Designing a minibinder against a PaaI family thioesterase

The target was a PaaI family thioesterase from an Alcaligenaceae bacterium: MQDPRIIPAATATPAALSTQNPYLDWLGVKFAVWREDYAEMHLRLQPNVTNRSGRVHGGVLCSLLDAVAGYSGCYAPAGEPLIHSVTLSLTTQFLDSGDGTWMIASGRPEKRGRTVFFARSEVWLDGEILLASASGTFKYIRMRG

The starting design was a minibinder of 93 residues: MDRDELDRLARRIRRRERFIRRTAENLEFLVARMRLQVRKLMSGGSTPEEAEEYLEQLVEIPGAFALNAPLLIFLVRRFIELLREYREARRRQ

A model of the two together, with the target as the first chain:
């Protein structure tokens, strides 16, 4: 029986539509662009991601900040082995709030080491309001037991 | 006076323009990626497994276009609204 932590090498692809994360996909997060040193995800502001006042839930912001930061360091071109990471730390600043339609999350690595990388991420509402930002540390992992 | 208002509107306009440009660059990247994958497929040096990966990458590109294009339209509509507001504010000066 194959170790479930091993990912087959046959489909090393950037996921333009799926985050490959059931939680993020369930929230409605879409992977807009994934390329070398950059990840961008979009999420429509809908009732399932808002609090009682119609503002974005802080947990949803954290989810977006974590995802784009981590994925930004994990792009593998076609034909190369998949890259995975786990979050070691994420420090979030909740900067503003507002009404709007589109959350645009983006992440970029700041510094890469052999086993860890540091990344920064932001979530903007409608390209107008910077809702939150984060700095995180991520550890590359092997998917073999 | 309205100089502070014009300065705030100008900053908002530039911010929205940056996001429009960034979203347009996403579309340009997707086209460039498609062209690269087609070139790799046509080169004749790929194994069947590599060719299948390149084909899989091509299948994803239309979905990414469908995601980025509506956002671009939305951002441009909001940008036009800001430009109208700026023109009105400038006229009152």
């Amino acid at each position: 029986m194959q170790d479930p932590r091993i990912i087959p090498a046959a489909t090393a692809t950037p996921a333009a539509l799926s985050t490959q994360n059931p939680y993020l996909d369930w929230l409605g997060v879409k992977f807009a662009v994934w390329r070398e040193d950059y990840a961008e995800m979009h999420l429509r502001l809908q009732p399932n991601v808002t609090n009682r006042s119609g503002r974005v839930h802080g947990g949803v912001l954290c989810s977006l900040l974590d995802a784009v930061a981590g994925y930004s360091g994990c792009y593998a071109p076609a034909g190369e082995p998949l890259i995975h990471s786990v979050t070691l730390s994420l420090t979030t600043q909740f900067l503003d709030s507002g009404d709007g339609t589109w959350m645009i999350a983006s992440g970029r690595p700041e510094k890469r080491g052999r086993t860890v990388f540091f990344a920064r991420s932001e979530v903007w509402l409608d390209g107008e309001i910077l809702l939150a930002s984060a700095s995180g540390t991520f550890k590359y992992i092997r998917m073999r037991g | 006076m309205d100089r502070d208002e014009l300065d705030r509107l100008a900053r908002r306009i530039r911010r929205r323009e940056r996001f429009i440009r960034r979203t347009a660059e996403n579309l340009e990247f997707l086209v460039a990626r498609m062209r690269l994958q087609v070139r790799k497929l046509m080169s004749g040096g790929s194994t069947p497994e590599e060719a299948e990966e390149y084909l899989e990458q091509l299948v994803e590109i239309p979905g990414a276009f469908a995601l980025n294009a509506p956002l671009l339209i939305f951002l441009v509509r909001r940008f036009i609204e800001l430009l109208r507001e700026y023109r009105e504010a400038r006229r009152r000066q």

The site lay mainly on the target's strands and adjoining loops, and two binder helices covered it. On helix 1, Arg12, Arg15 and Arg16 clustered around target Glu128, Phe19 rested on target Ile104, Trp124 and Gly127, and Arg22 and Asn26 reached target Glu40. On helix 2, Leu67, Leu71 and Phe74 lay across a patch that included target His42 and Trp102.

All structures and binding effects described here were predicted by computation, and none was measured. Each mutant was made from the best design so far and compared with it, and its changes were carried forward only where stated.

1. Arg12Phe left predicted affinity about the same. The helix 1 arginine had formed a salt bridge with target Glu128, whereas phenylalanine only lay against that residue. Binder Arg78 formed its own bridge to the glutamate, and binder Arg16 gained contacts with target Asp126 and Gly127, which may have compensated.

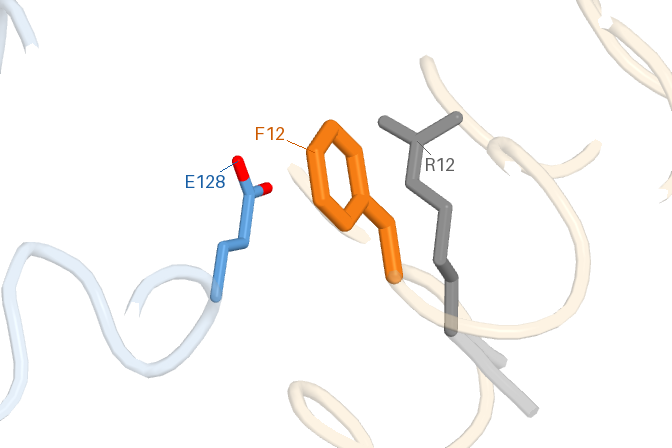
Arg12Phe beside target Glu128, with the old side chain in gray, the new one in orange and the target in blue. Throughout, dashed lines are the polar contacts of just the one model drawn; only those that persist from model to model count as bonds in the text.

2. Arg12His + Phe19Leu had a strongly negative predicted effect. The pair removed an arginine that bridged to target Glu128 and the ring that covered target Ile104, Trp124 and Gly127. The mutant could not be placed reliably on the target, so its new contacts were unknown, and neither change could be blamed alone.

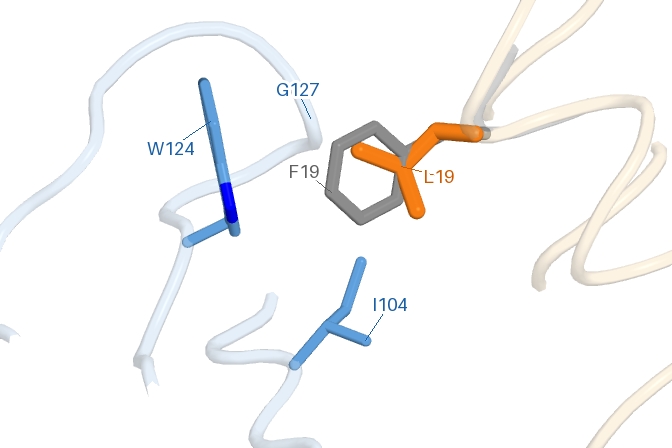
Phe19Leu with target Ile104, Trp124 and Gly127.

3. Arg16Val was expected to help and was carried forward. Arginine had bonded to the backbone of target Asp126 and paired with target Glu128. Valine sat against that glutamate and made a backbone-to-backbone hydrogen bond with target Gly127, while binder Arg78 gained packing and a salt bridge with target Glu128. A smaller, uncharged side chain may have eased crowding among the arginines around this loop.

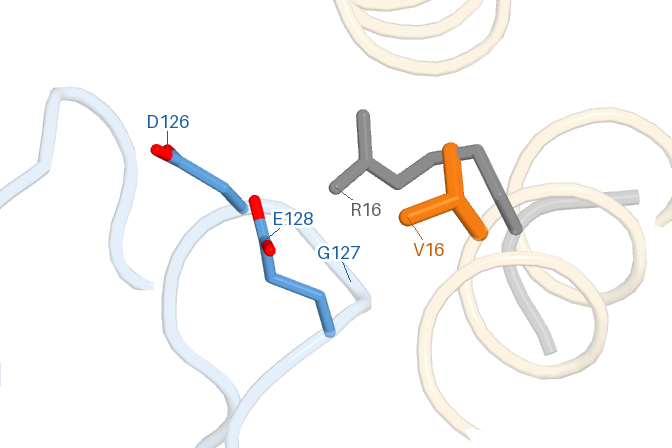
Arg16Val with target Asp126, Gly127 and Glu128.

4. With Val16Gly + Leu75Ile, predicted affinity was much lower. Glycine lost valine's contacts with target Gly127 and Glu128, and isoleucine made no lasting contact where leucine had grazed target Asp126 and Gly127. Binder Arg15 and Arg78 also stopped packing against target Glu128. Glycine offers no side chain and tends to loosen helices, a plausible cause, although the changes were not separated.

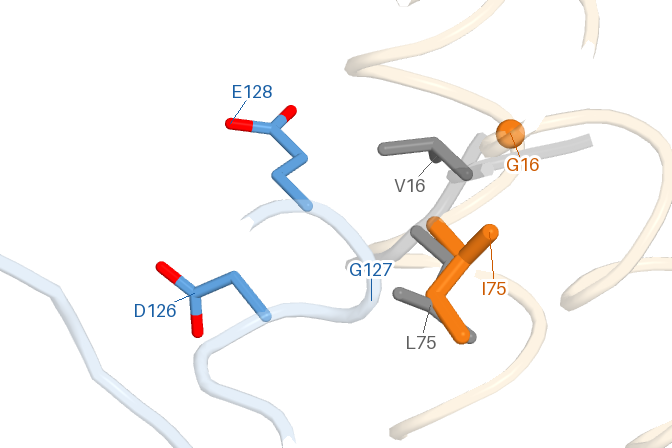
Val16Gly + Leu75Ile with target Asp126, Gly127 and Glu128.

5. Ala64Asn made little predicted difference. On helix 2, alanine had only brushed target Leu17 and Ala32, and asparagine added similarly faint contact with target Ala16 and Phe31. Its amide found no hydrogen bond on the target.

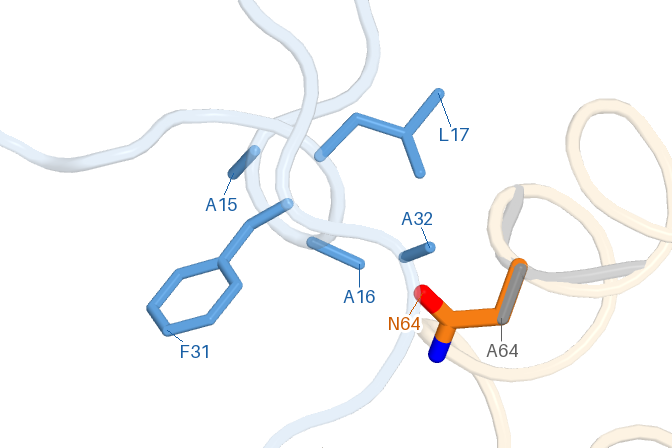
Ala64Asn with target Ala15, Ala16, Leu17, Phe31 and Ala32.

6. Arg18Trp was expected to hurt. Arginine had just reached target Trp124, and the new tryptophan found no stable partner. Elsewhere, binder Arg22 lost its bonds to target Glu40 and Ser106 and came near the like charge of target Arg108, while binder Asn68 lost its hydrogen bond to the backbone of target Ala32. The bulky ring may therefore have acted indirectly, by disturbing how the binder sat.

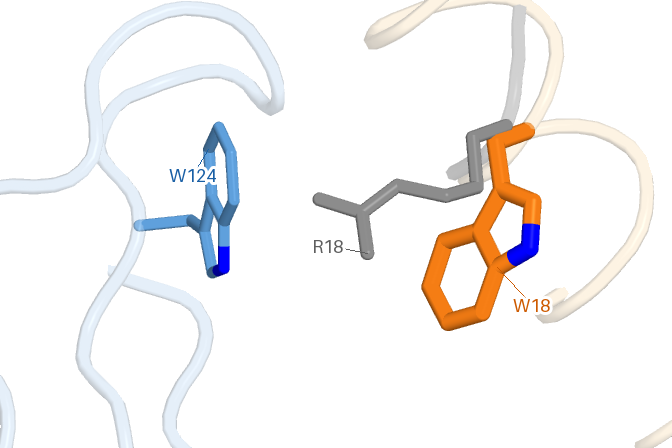
Arg18Trp with target Trp124.

7. For Phe19Ile, the predicted effect was negative. Isoleucine still met target Trp124 and Gly127 but no longer reached target Ile104. Both side chains are hydrophobic, so the result suggested that a flat ring suited this surface better than a branched aliphatic group.

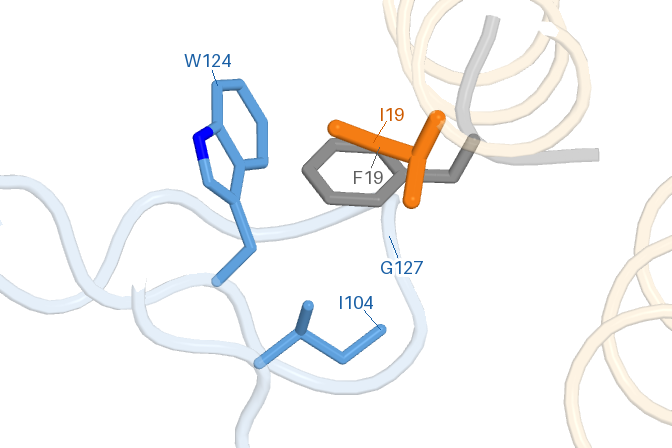
Phe19Ile with target Ile104, Trp124 and Gly127.

8. Arg22Met + Glu60Arg was predicted to be roughly neutral. Methionine gave up arginine's hydrogen bonds to target Tyr38 and Ser106 and its salt bridge with target Glu40. On helix 2, the new arginine leaned on target Ala16, where glutamate had skimmed target Ala15. Either the lost bonds were worth little, as is common for groups exposed to water, or the changes offset each other.

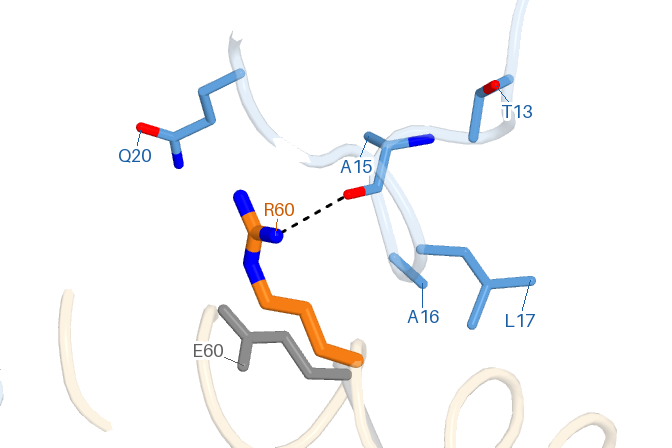
Glu60Arg with target Thr13, Ala15, Ala16, Leu17 and Gln20.

9. Leu67Gln gave higher predicted affinity and joined Val16 in the best design so far. Glutamine kept leucine's packing against target Lys30 and Ala32, though not against target His42, and binder Pro70 settled onto target Trp102. An amide may have suited the polar surroundings of a lysine and a histidine better than leucine did, although it made no new hydrogen bond to the target in this model.

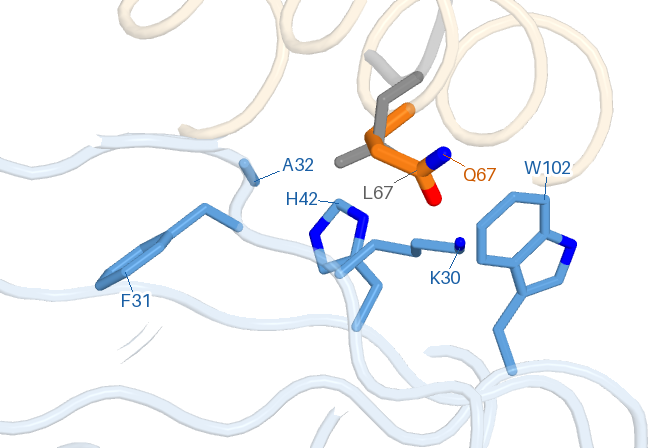
Leu67Gln with target Lys30, Phe31, Ala32, His42 and Trp102.

10. Phe19His + Leu71Val produced no clear shift in predicted affinity. Histidine kept the phenyl ring's contacts and added a hydrogen bond to the backbone of target Gly127. Valine stayed on target His42 and Trp102 but fell short of target Ile104. Among other adjustments, binder Gln67 gained a hydrogen bond to target His42, while binder Arg22 lost its bonds to target Tyr38 and Glu40, so gains and losses may have balanced.

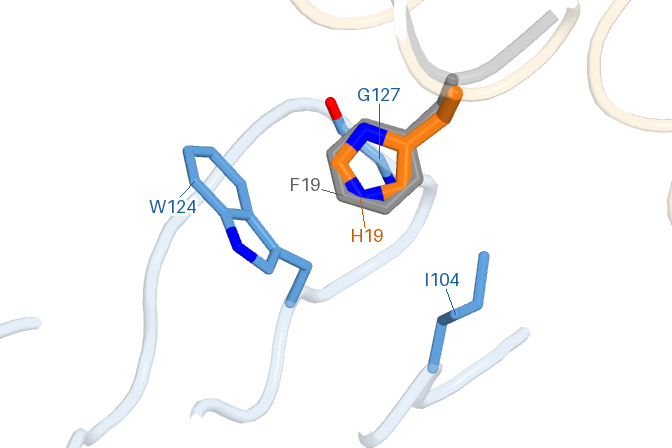
Phe19His with target Ile104, Trp124 and Gly127.

11. The predicted effect of Pro70Glu + Leu71Val was positive, and both changes were kept. Glutamate retained proline's contact with target Trp102 and added a salt bridge with target Arg44. Valine again held target His42 and Trp102 while giving up target Ile104. Binder Gln67 moved off target Ala32 onto target His42 and Trp102, hydrogen bonding to the histidine. The new charge pair, the closer fit of Gln67 or the removal of a proline from a helix could each have contributed, and this mutant did not distinguish them.

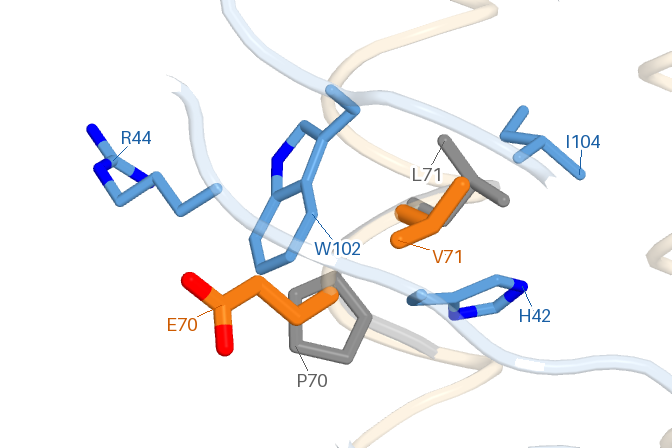
Pro70Glu + Leu71Val with target His42, Arg44, Trp102 and Ile104.

12. Arg15Asn was expected neither to help nor to hurt. Asparagine reproduced arginine's packing against target Trp124 and Glu128 and its hydrogen bond to the latter's backbone, so those contacts did not seem to require a charge. Binder Arg12 lost its bridge to target Glu128 but met target Ile129, and binder Leu75 slipped off target Asp126.

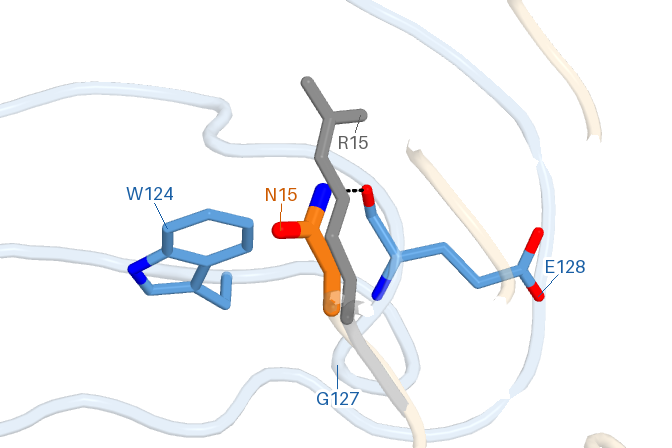
Arg15Asn with target Trp124, Gly127 and Glu128.

13. Phe19His, now made alone, left predicted affinity essentially unchanged. Histidine lay on target Trp124 and Gly127 and lost target Ile104, just as isoleucine had. That lost contact was therefore unlikely to be the whole reason for isoleucine's poorer result. A flat aromatic ring, shared by histidine and phenylalanine, was the likelier requirement.

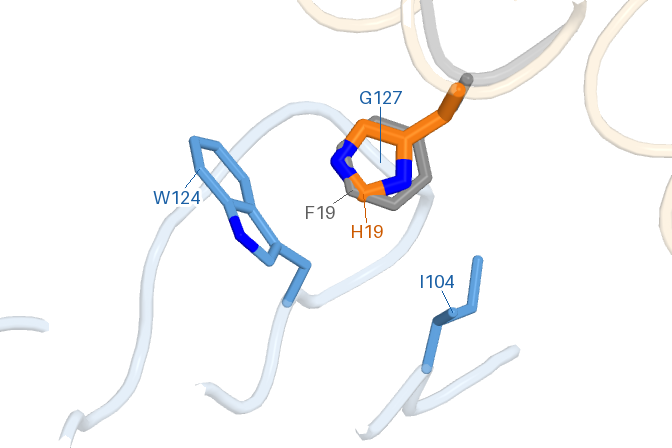
Phe19His with target Ile104, Trp124 and Gly127.

14. Glu53Leu + Glu60Gln had no appreciable predicted effect. Binder Glu53 had rested on target Ala78 and hydrogen bonded to the backbone of target Gly79, whereas leucine only grazed them. Binder position 60 went from no lasting contact to a light touch on target Leu17. These loop contacts appeared to contribute little.

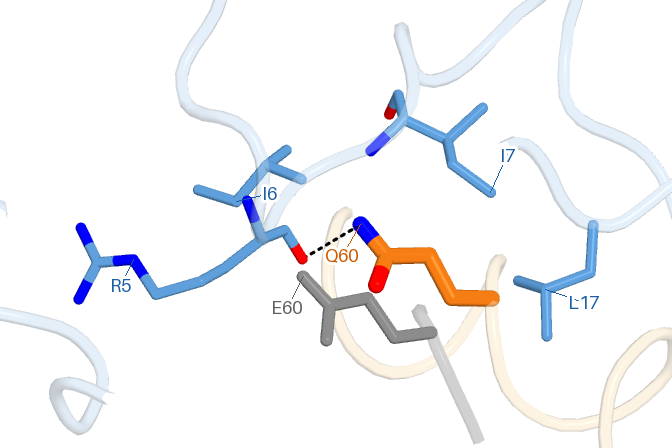
Glu60Gln with target Arg5, Ile6, Ile7 and Leu17.

15. After Arg33Ile, predicted affinity stayed about level. The helix 1 arginine had hydrogen bonded to target Tyr75 and the backbone of target Trp34. Isoleucine instead met target Thr13 and Pro14, while binder Leu36 reached target Ala12 and binder Gln37 and Gln57 reached target Thr13. One set of contacts seemed to replace another of similar worth.

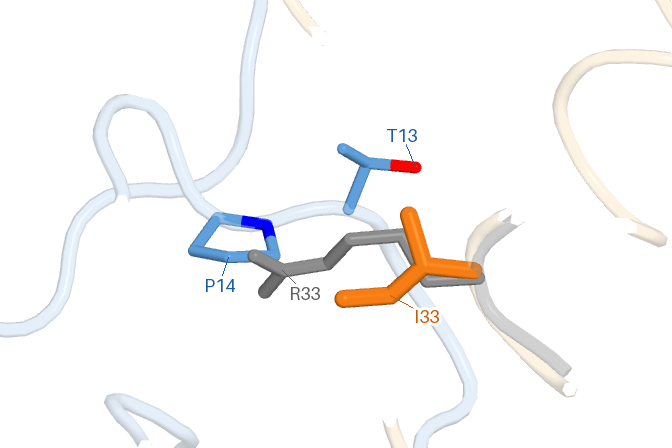
Arg33Ile with target Thr13 and Pro14, the old binder laid onto the new pose.

16. Tyr54His was neutral in the prediction. Neither ring made lasting contact with the target from this helix 2 position, so there was little at the interface to gain or lose.

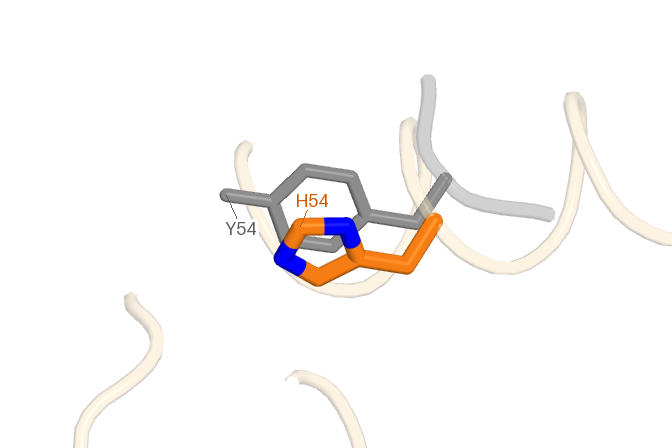
Tyr54His, with no target residue near enough to draw.

17. Arg22Gln + Glu60Gln came out with about the same predicted affinity. Binder Gln22 replaced the salt bridge to target Glu40 with hydrogen bonds to target Tyr38 and Glu40. Binder Gln60 lay against target Ile7 and Leu17, where glutamate had lacked a steady partner. As in mutant 8, the charge at position 22 looked dispensable, at least when position 60 changed too.

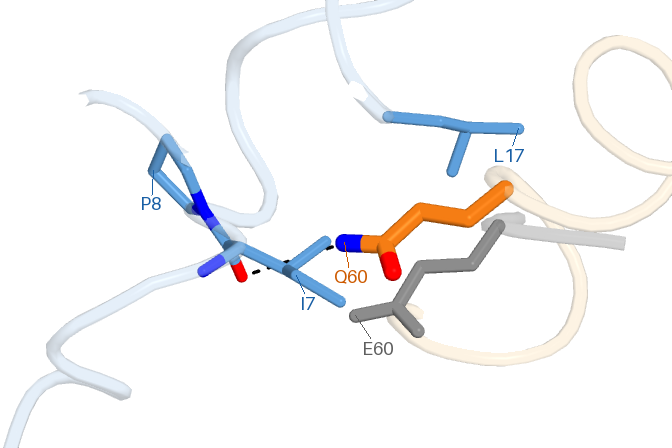
Glu60Gln with target Ile7, Pro8 and Leu17.

18. Glu53Leu on its own was expected to make little difference. Leucine kept the contact with target Ala78, but its side chain could not hydrogen bond to the backbone of target Gly79. This supported the inference that the bond added little.

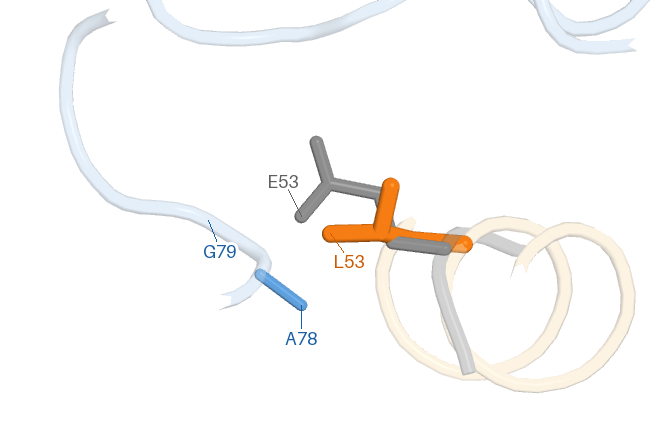
Glu53Leu with target Ala78 and Gly79, the old binder laid onto the new pose.

19. Glu70Ser scarcely altered predicted affinity. Serine lost both the salt bridge with target Arg44 and the packing against target Trp102, and made no stable contact in their place. The bridge was thus unlikely to explain the gain in mutant 11. Removing proline, perhaps together with shortening the side chain at position 71, fitted the results better.

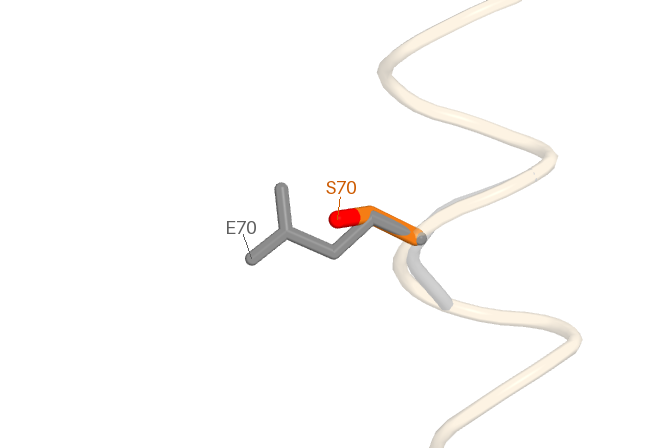
Glu70Ser, with the old binder laid onto the new pose and no target residue near enough to draw.

The best design overall was mutant 11, which carried Arg16Val + Leu67Gln + Pro70Glu + Leu71Val. Its predicted affinity was far higher than that of the starting design, and its interface was modelled with confidence.

Its sequence was: MDRDELDRLARRIRRVERFIRRTAENLEFLVARMRLQVRKLMSGGSTPEEAEEYLEQLVEIPGAFAQNAEVLIFLVRRFIELLREYREARRRQ

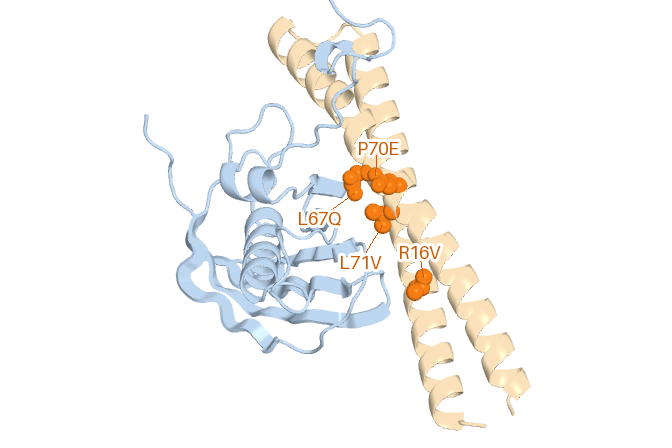
The whole final complex, with the target in pale blue, the binder in pale orange and the side chains that differ from the start as orange spheres.

Taken together, the predictions favored a close fit to two regions of the target. The first ran from target Trp124 to Glu128. Here they favored an aromatic ring at binder position 19, either phenylalanine or histidine, and a compact valine at position 16. Binder Arg12 and Arg78 supplied positive charge to target Glu128, although the bridge from position 12 was replaceable, and position 15 accepted either arginine or asparagine.

The second region centered on target His42 and Trp102. Here the predictions favored glutamine at binder position 67, and glutamate or serine in place of proline at 70 alongside valine at 71. Binder Phe74 also covered this patch, and binder Asn26, Phe29 and Asn68 met the target's strands, but none of these was varied.

The changes to avoid, by prediction, were isoleucine at binder position 19, tryptophan at 18, and the pairs Arg12His + Phe19Leu and Val16Gly + Leu75Ile. Binder positions 22, 33, 53, 54, 60 and 64 tolerated the changes tried without a clear gain. On this target, the predictions appeared to favor well-fitting side chains on sound helices more than any single salt bridge.